The target is an arthropod tRNA (uracil(54)-C(5))-methyltransferase, an enzyme that methylates a uridine in transfer RNA; the sequence used here may represent a single domain.

Target sequence: MEETLLDMKFQVSPEAFFQINVPATEVLYSMVADLVNASSSATVLDICCGTGTISLCLAKKGAKVIGIEMCPEAVENARLNATNNGLPDVAFICGKAEDVIHTAIMKCNTSEIIAVVDPPRAGLHQKVLKAIRATSKIKKLIYVSCNSNAAYTNFVDLCRTPSNNYRGCPFYPVQAMVVDMFPHTPHKELVMVFERVENLET

The starting design is a 74-residue minibinder with the sequence: DDDDDDDEEDDEEDEKELKRLQRKLKRYFRRARRINRKLLRDPDDEELQEELEEVLKIIVRILERYERVEAKLQ

This is the structural model for those sequences.
């Protein structure tokens, strides 16, 4: 039994295929890639990238990608997955997002940045949200969430009016969708797309 | 054929509900955008900030309802 996850090179056994919801996973990551729709003038910043699955899907579609992940083992796997799939335009930074976000932003040498965030249930750290808000090059953000109150708190902070705590023009939501990743649980992945208000003025 | 009719009616109502939720969601997206534009001109307006937070809460509730209805169709 042959199955490709997002056209990446690996094989699944028939038994593993039936245990993995591969079609829903491919839908989610294809959907995220379509929503990103990055041009060569943009770098995608994949915050909390795990083993790099979304990052590699984006890179396979030609995007420049920088991933951030705190787990060293996940980063090692992400780098191996990139090598095994011949994806040279993906870089991974190991560290807590709040510690390395500014370094990652500085490595983005394009005129625009598109953020993709897939945070843990606790949500994004406030320092990360402040950095996203303050960085005018970040024009668009895709938030992938397992639907938690922490995600709602992050949505509010992305959209709130500028203040000493949150500098820069706010974001506003433009699109959302739901993907059922876990059919035997009540949990689904929510995908929210935000655009920075400055895009509306241009 | 009676069983098929019952299942089709339930699926039809759920599909209609999904479309209704999608339309409602789009309206609340536009409302959030309008509030943000107003807040750029008057960032100290606490009533507009509270309205924005309520709109974001409603959006999350719509998404949660959408998820529950979609799960029935799978």
């Amino acid at each position: 039994m042959e199955e490709t996850l997002l056209d990446m090179k690996f094989q699944v056994s028939p038994e593993a295929f039936f245990q993995i919801n591969v079609p829903a996973t491919e839908v989610l990551y294809s959907m995220v890639a379509d929503l990103v729709n990055a041009s060569s003038s943009a770098t995608v910043l994949d915050i909390c990238c795990g083993t790099g699955t979304i990052s590699l899907c984006l890179a396979k579609k030609g995007a420049k990608v920088i991933g951030i992940e705190m787990c060293p083992e996940a980063v090692e796997n992400a780098r191996l997955n990139a090598t095994n799939n011949g994806l040279p335009d993906v870089a991974f930074i190991c560290g807590k997002a709040e510690d390395v976000i500014h370094t990652a932003i500085m490595k983005c040498n394009t005129s625009e940045i598109i953020a993709v965030v897939d945070p843990p249930r606790a949500g994004l750290h406030q320092k990360v949200l402040k950095a996203i808000r303050a960085t005018s090059k970040i024009k668009k953000l895709i938030y992938v969430s397992c639907n938690s109150n922490a995600a709602y708190t992050n949505f509010v902070d992305l959209c709130r009016t500028p203040s000493n705590n949150y500098r820069g023009c706010p974001f506003y939501p433009v699109q959302a969708m739901v993907v059922d990743m876990f059919p035997h649980t009540p949990h689904k992945e929510l995908v929210m797309v935000f655009e920075r208000v400055e895009n509306l003025e241009t | 054929d009676d069983d098929d009719d019952d299942d089709e009616e339930d699926d039809e109502e759920d599909e209609k509900e999904l479309k209704r939720l999608q339309r409602k969601l789009k309206r609340y997206f536009r409302r959030a955008r309008r509030i943000n534009r107003k807040l750029l001109r008057d960032p100290d307006d606490e009533e507009l900030q509270e309205e924005l937070e309520e709109v974001l809460k409603i959006i999350v509730r719509i998404l949660e309802r959408y998820e529950r209805v979609e799960a029935k169709l799978q």

The site comprises a helical stretch of the target bearing Y152, F155, V156 and C159, strands bearing P173, A176, V178, K188, L190 and M192, and a region around V197 and L200. The binder lays two helices against it. All structures and changes in binding described here are computed, not measured. Each trial modifies the incumbent, the best design so far.

## Trial 1: E67M

In simulations of the complex, the E67M variant is predicted to bind more favorably than the starting design. The glutamate, on binder helix 2, lies against target V178 and K188 and forms a salt bridge with the lysine. Methionine keeps both neighbors without the bridge, while binder I59 loses target M192. A nonpolar chain may suit the valine and the lysine's hydrocarbon stem better than a charge does. E67M is carried forward.

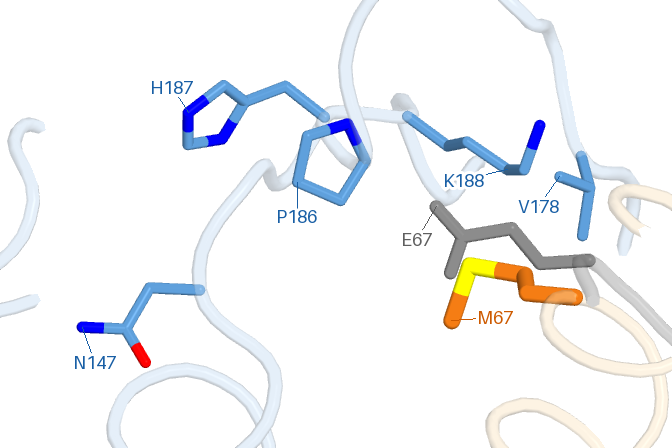
E67M near target V178 and K188, with the old side chain gray, the new one orange and target residues blue. Throughout, dashed lines are the polar contacts of just the one model drawn; some don't hold up in repeat predictions, and the text doesn't count them.

## Trial 2: L56F

Per the model, L56F probably impairs recognition severely. This helix 2 leucine nestles against target V156, C159 and P173; with phenylalanine, no reliable binding arrangement emerges. The ring is plausibly too bulky for the space between the target's helix and strand, and leucine stays.

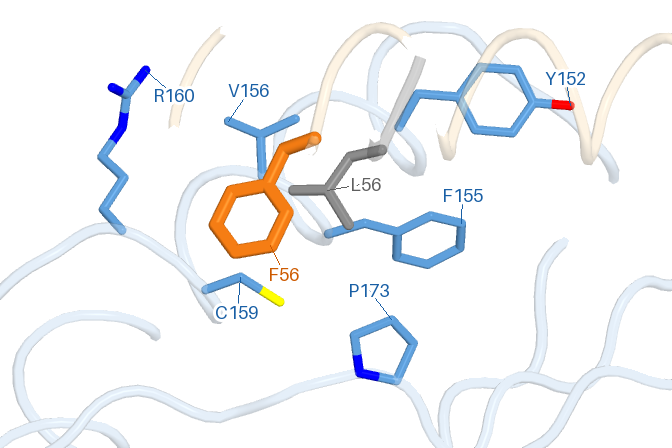
L56F with target Y152, V156, C159 and P173.

## Trial 3: V60I

The model suggests that V60I leaves affinity about where it was. Either side chain on helix 2 meets the target's Y152 and F155 rings, so the extra carbon finds no new partner. Binder Q49 loses its packing against target T161, and binder Q74 its hydrogen bond to target D180. Valine is retained.

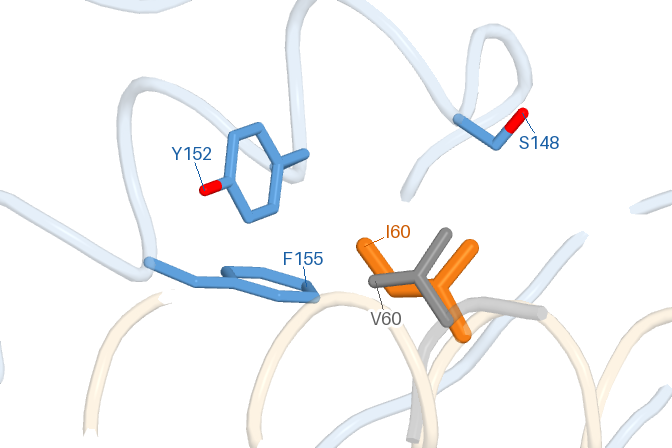
V60I beside target S148, Y152 and F155.

## Trial 4: Q74P

The predicted affinity of the Q74P variant is much the same as the incumbent's. The binder's terminal glutamine hydrogen-bonds to target D180, whereas proline makes no lasting contact, and binder Q49 again stops packing against T161. The terminal bond seems to contribute little. The incumbent stands.

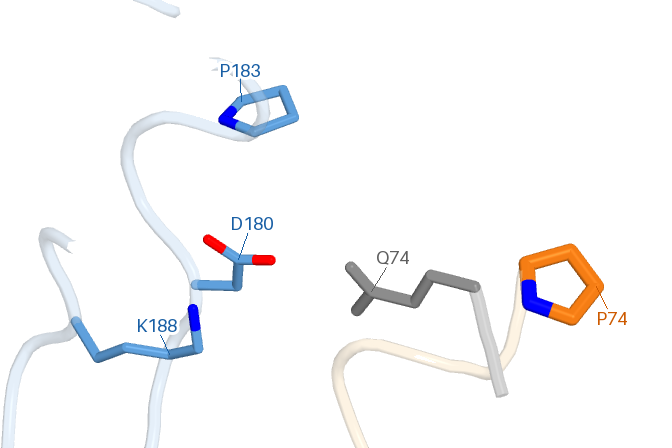
Q74P near target D180, P183 and K188.

## Trial 5: L63Q

In simulations, the L63Q variant is predicted to bind less favorably than the incumbent. The helix 2 leucine rests on target A176 and L190, and glutamine reaches both and M192 as well. Binder L40 loses target C169, and the Q74 bond to D180 disappears. Placing a polar amide among nonpolar side chains likely costs hydration that nothing repays, and the mutation is discarded.

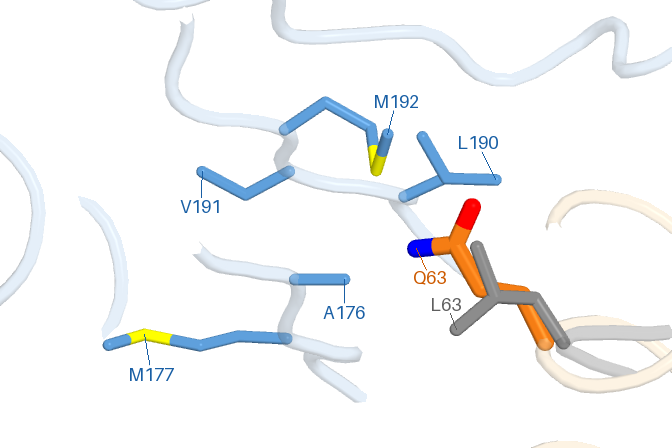
L63Q among target A176, L190 and M192.

## Trial 6: F29K

Per the model, F29K probably does great damage to recognition. From binder helix 1, the phenylalanine covers target P173 through A176 and M192. The lysine variant cannot be placed with confidence, perhaps because this largely nonpolar patch offers no partner for a charge. F29 remains.

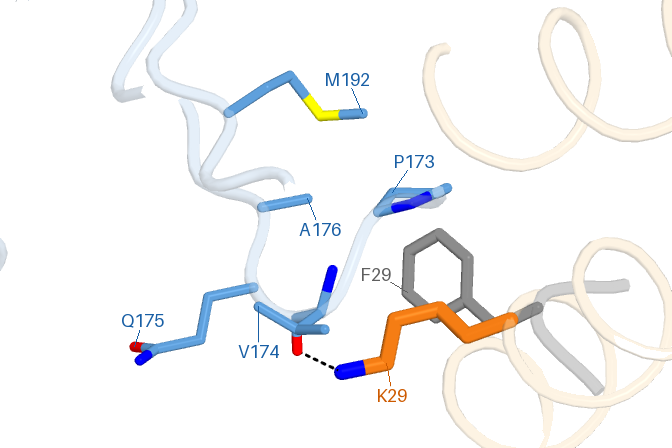
F29K over target P173 to A176 and M192.

## Trial 7: L63F

The model suggests that L63F leaves affinity far lower than before. Leucine fits against target A176 and L190, but phenylalanine yields no dependable complex. Read alongside L63Q, this implies that the position needs the right size and shape as well as nonpolar character. Leucine is kept.

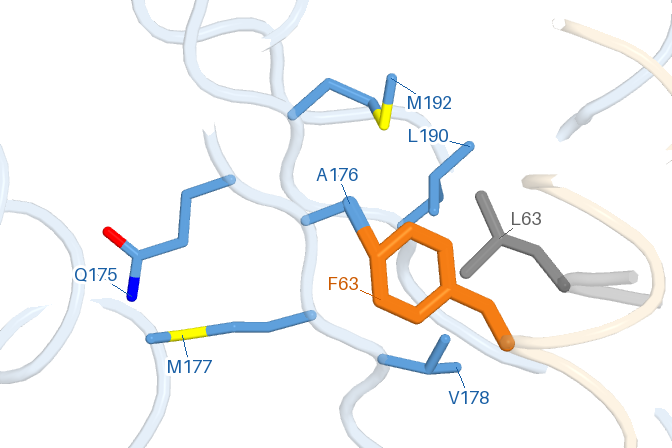
L63F facing target A176, V178, L190 and M192.

## Trial 8: Y66Q

The Y66Q variant's predicted affinity is higher than the incumbent's. The helix 2 tyrosine leans on target V178, which glutamine only grazes. Binder L63 now reaches that valine, while L40 loses target C169. Removing the ring may let the leucine settle more closely onto the strand. Y66Q joins E67M in the incumbent.

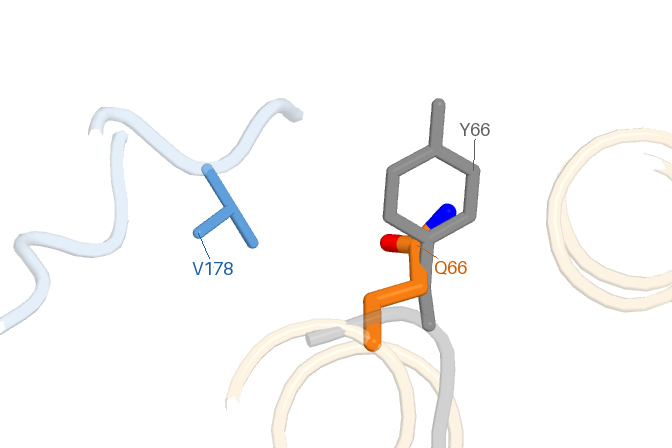
Y66Q beside target V178.

## Trial 9: L63F with Q66 present

In simulations, the L63F variant is again predicted to bind far less favorably than the incumbent. Leucine now touches target A176, M177, V178 and L190, and phenylalanine still gives no credible placement. The smaller neighbor at binder position 66 apparently makes no room for the ring, so L63 stays.

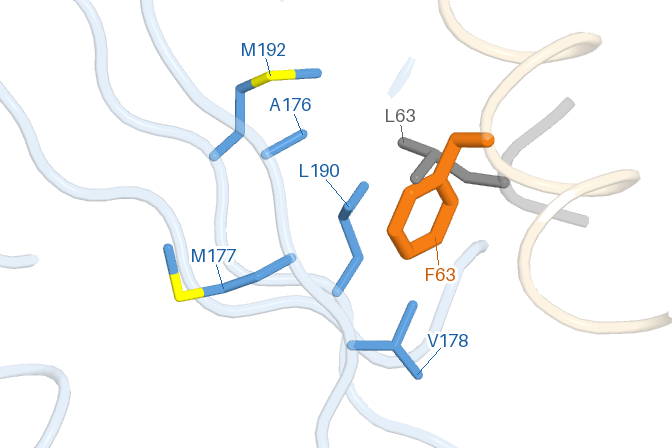
L63F with target A176, M177, V178, L190 and M192.

## Trial 10: L40K

Per the model, L40K probably enhances recognition. The helix 1 leucine contacts target V197; lysine preserves this and adds a hydrogen bond to the backbone of target L200. Binder R37 gains a bond to the E201 backbone, R33 gains packing against L200 and F29 against M192, though L63 loses L190. Lysine seems suited to this edge of the site, where its stem can cover the valine while its amine reaches a backbone carbonyl. L40K is adopted.

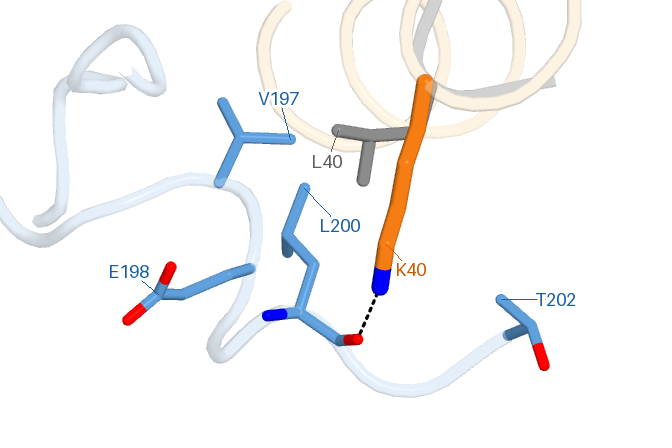
L40K near target V197, E198, L200 and T202.

## Trial 11: F29L+N36M

The model suggests that F29L+N36M leaves affinity higher than before. On helix 1, leucine keeps target P173 and Q175 but gives up the phenylalanine's contacts with V174, A176 and M192. Methionine keeps the asparagine's contacts with target Y172 and V197 and adds P170, while binder M67 gains target L190. The longer nonpolar chain at 36 may help, but neither mutation is tested alone, so the credit cannot be divided. Both are carried forward.

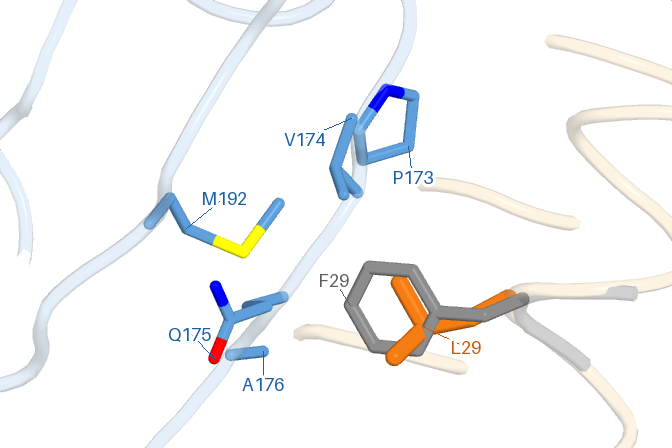
F29L over target P173 to A176 and M192.

## Trial 12: E15R

Compared with the incumbent's, the E15R variant's predicted affinity is essentially the same. Neither side chain at this helix 1 position holds a contact with the target, which probably explains why reversing the charge matters so little. Glutamate is retained.

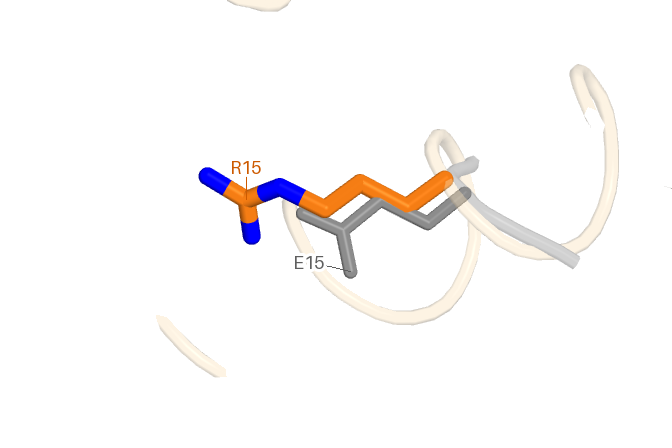
E15R, with no target residue close enough to draw.

## Trial 13: K57Y

In simulations, the K57Y variant is predicted to bind about as favorably as the incumbent. Lysine and tyrosine on helix 2 both lie against target Y152, and the ring seems to offer no more than the lysine's stem does. The mutation is not kept.

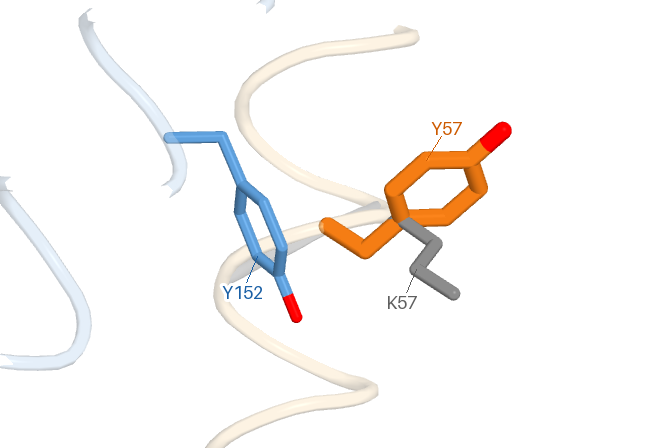
K57Y beside target Y152.

## Trial 14: E70L+A71S

Per the model, E70L+A71S probably leaves recognition intact. Near the end of helix 2, glutamate only brushes target V178, whereas leucine packs against V178 and K188. Alanine and serine alike merely skim K188. The contacts do not explain why the added packing brings no net gain, and the pair is set aside.

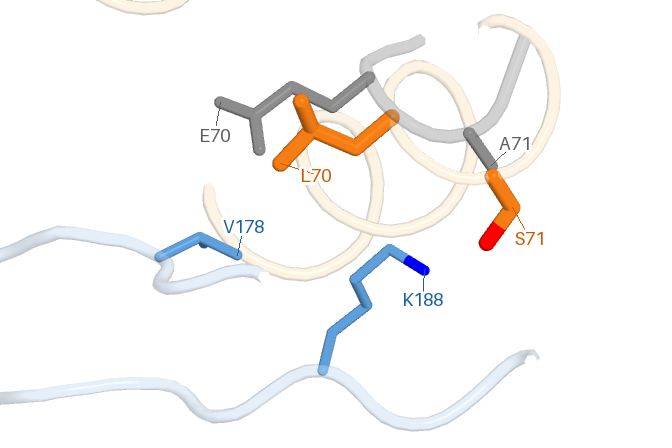
E70L+A71S near target V178 and K188.

## Trial 15: K19R

The model suggests that K19R leaves affinity roughly unchanged. The mutation preserves a positive charge on helix 1, and neither residue engages the target persistently. The incumbent stands.

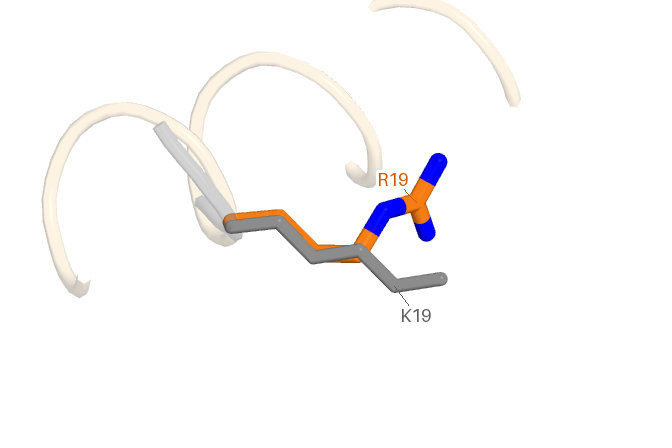
K19R, with no target residue within drawing distance.

## Trial 16: E53W

The E53W variant's predicted affinity is about equal to the incumbent's. Both residues on helix 2 touch target V156 and hydrogen-bond to target Y152 through their own backbone. That bond needs no particular side chain, and the large indole finds no further partner. Glutamate stays.

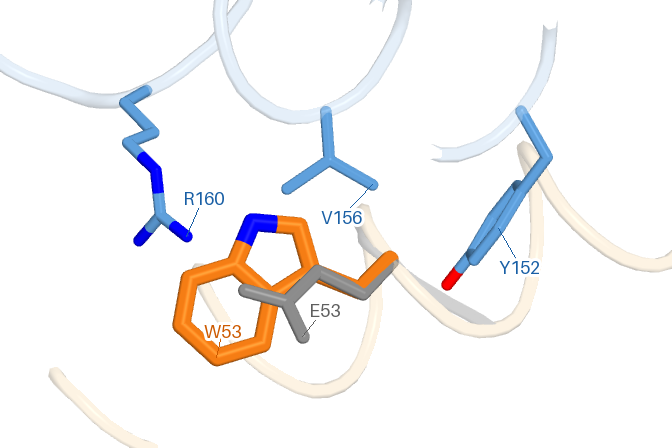
E53W with target Y152, V156 and R160.

## Trial 17: K19R+K57Y

In simulations, the K19R+K57Y variant is predicted to bind about as favorably as the incumbent. Binder position 19 remains away from the target, tyrosine replaces lysine against target Y152, and binder Q74 loses its bond to D180. The mutations appear as neutral together as apart, and neither is kept.

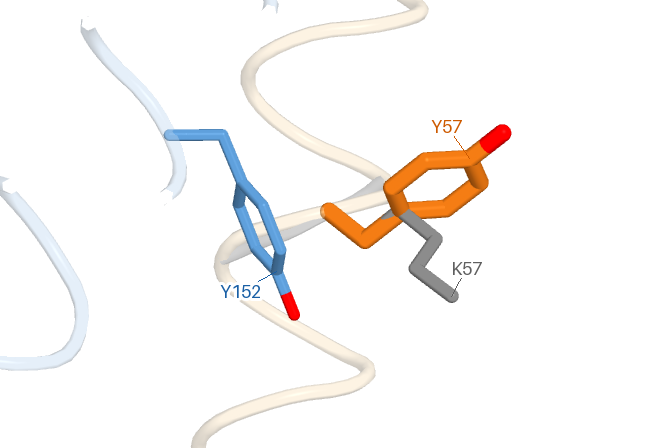
K57Y against target Y152.

## The final design and what the target favors

The best design is the one from trial 11, carrying F29L+N36M+L40K+Y66Q+E67M. It is predicted to bind far better than the starting design, with a confidently modelled interface.

Final sequence: DDDDDDDEEDDEEDEKELKRLQRKLKRYLRRARRIMRKLKRDPDDEELQEELEEVLKIIVRILERQMRVEAKLQ

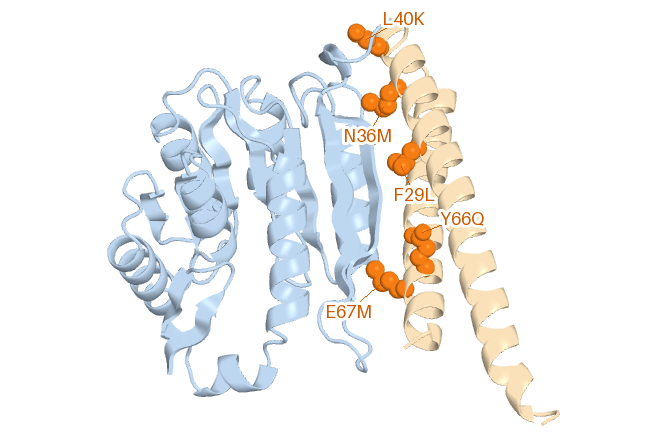
The final complex, with the target pale blue, the binder pale orange and side chains that differ from the start as orange spheres.

The predictions favor a nonpolar core of moderately sized side chains. Binder position 56 suits leucine against target V156, C159 and P173, and position 63 suits leucine against A176 to V178 and L190. Position 29, over target P173 and Q175, accepts phenylalanine or, in company with M36, leucine. Valine or isoleucine serves at 60, against the target's Y152 and F155.

Around that core, the predictions favor methionine at binder position 67 over a salt bridge to target K188, glutamine over tyrosine at 66, and lysine at 40, where it can both cover V197 and bond to the L200 backbone. The substitutions tried at binder positions 15, 19, 53, 57, 70, 71 and 74 make little predicted difference. The changes to avoid are phenylalanine at 56 or 63, a polar amide at 63 and lysine at 29, which probably crowd the core or bury polarity within it.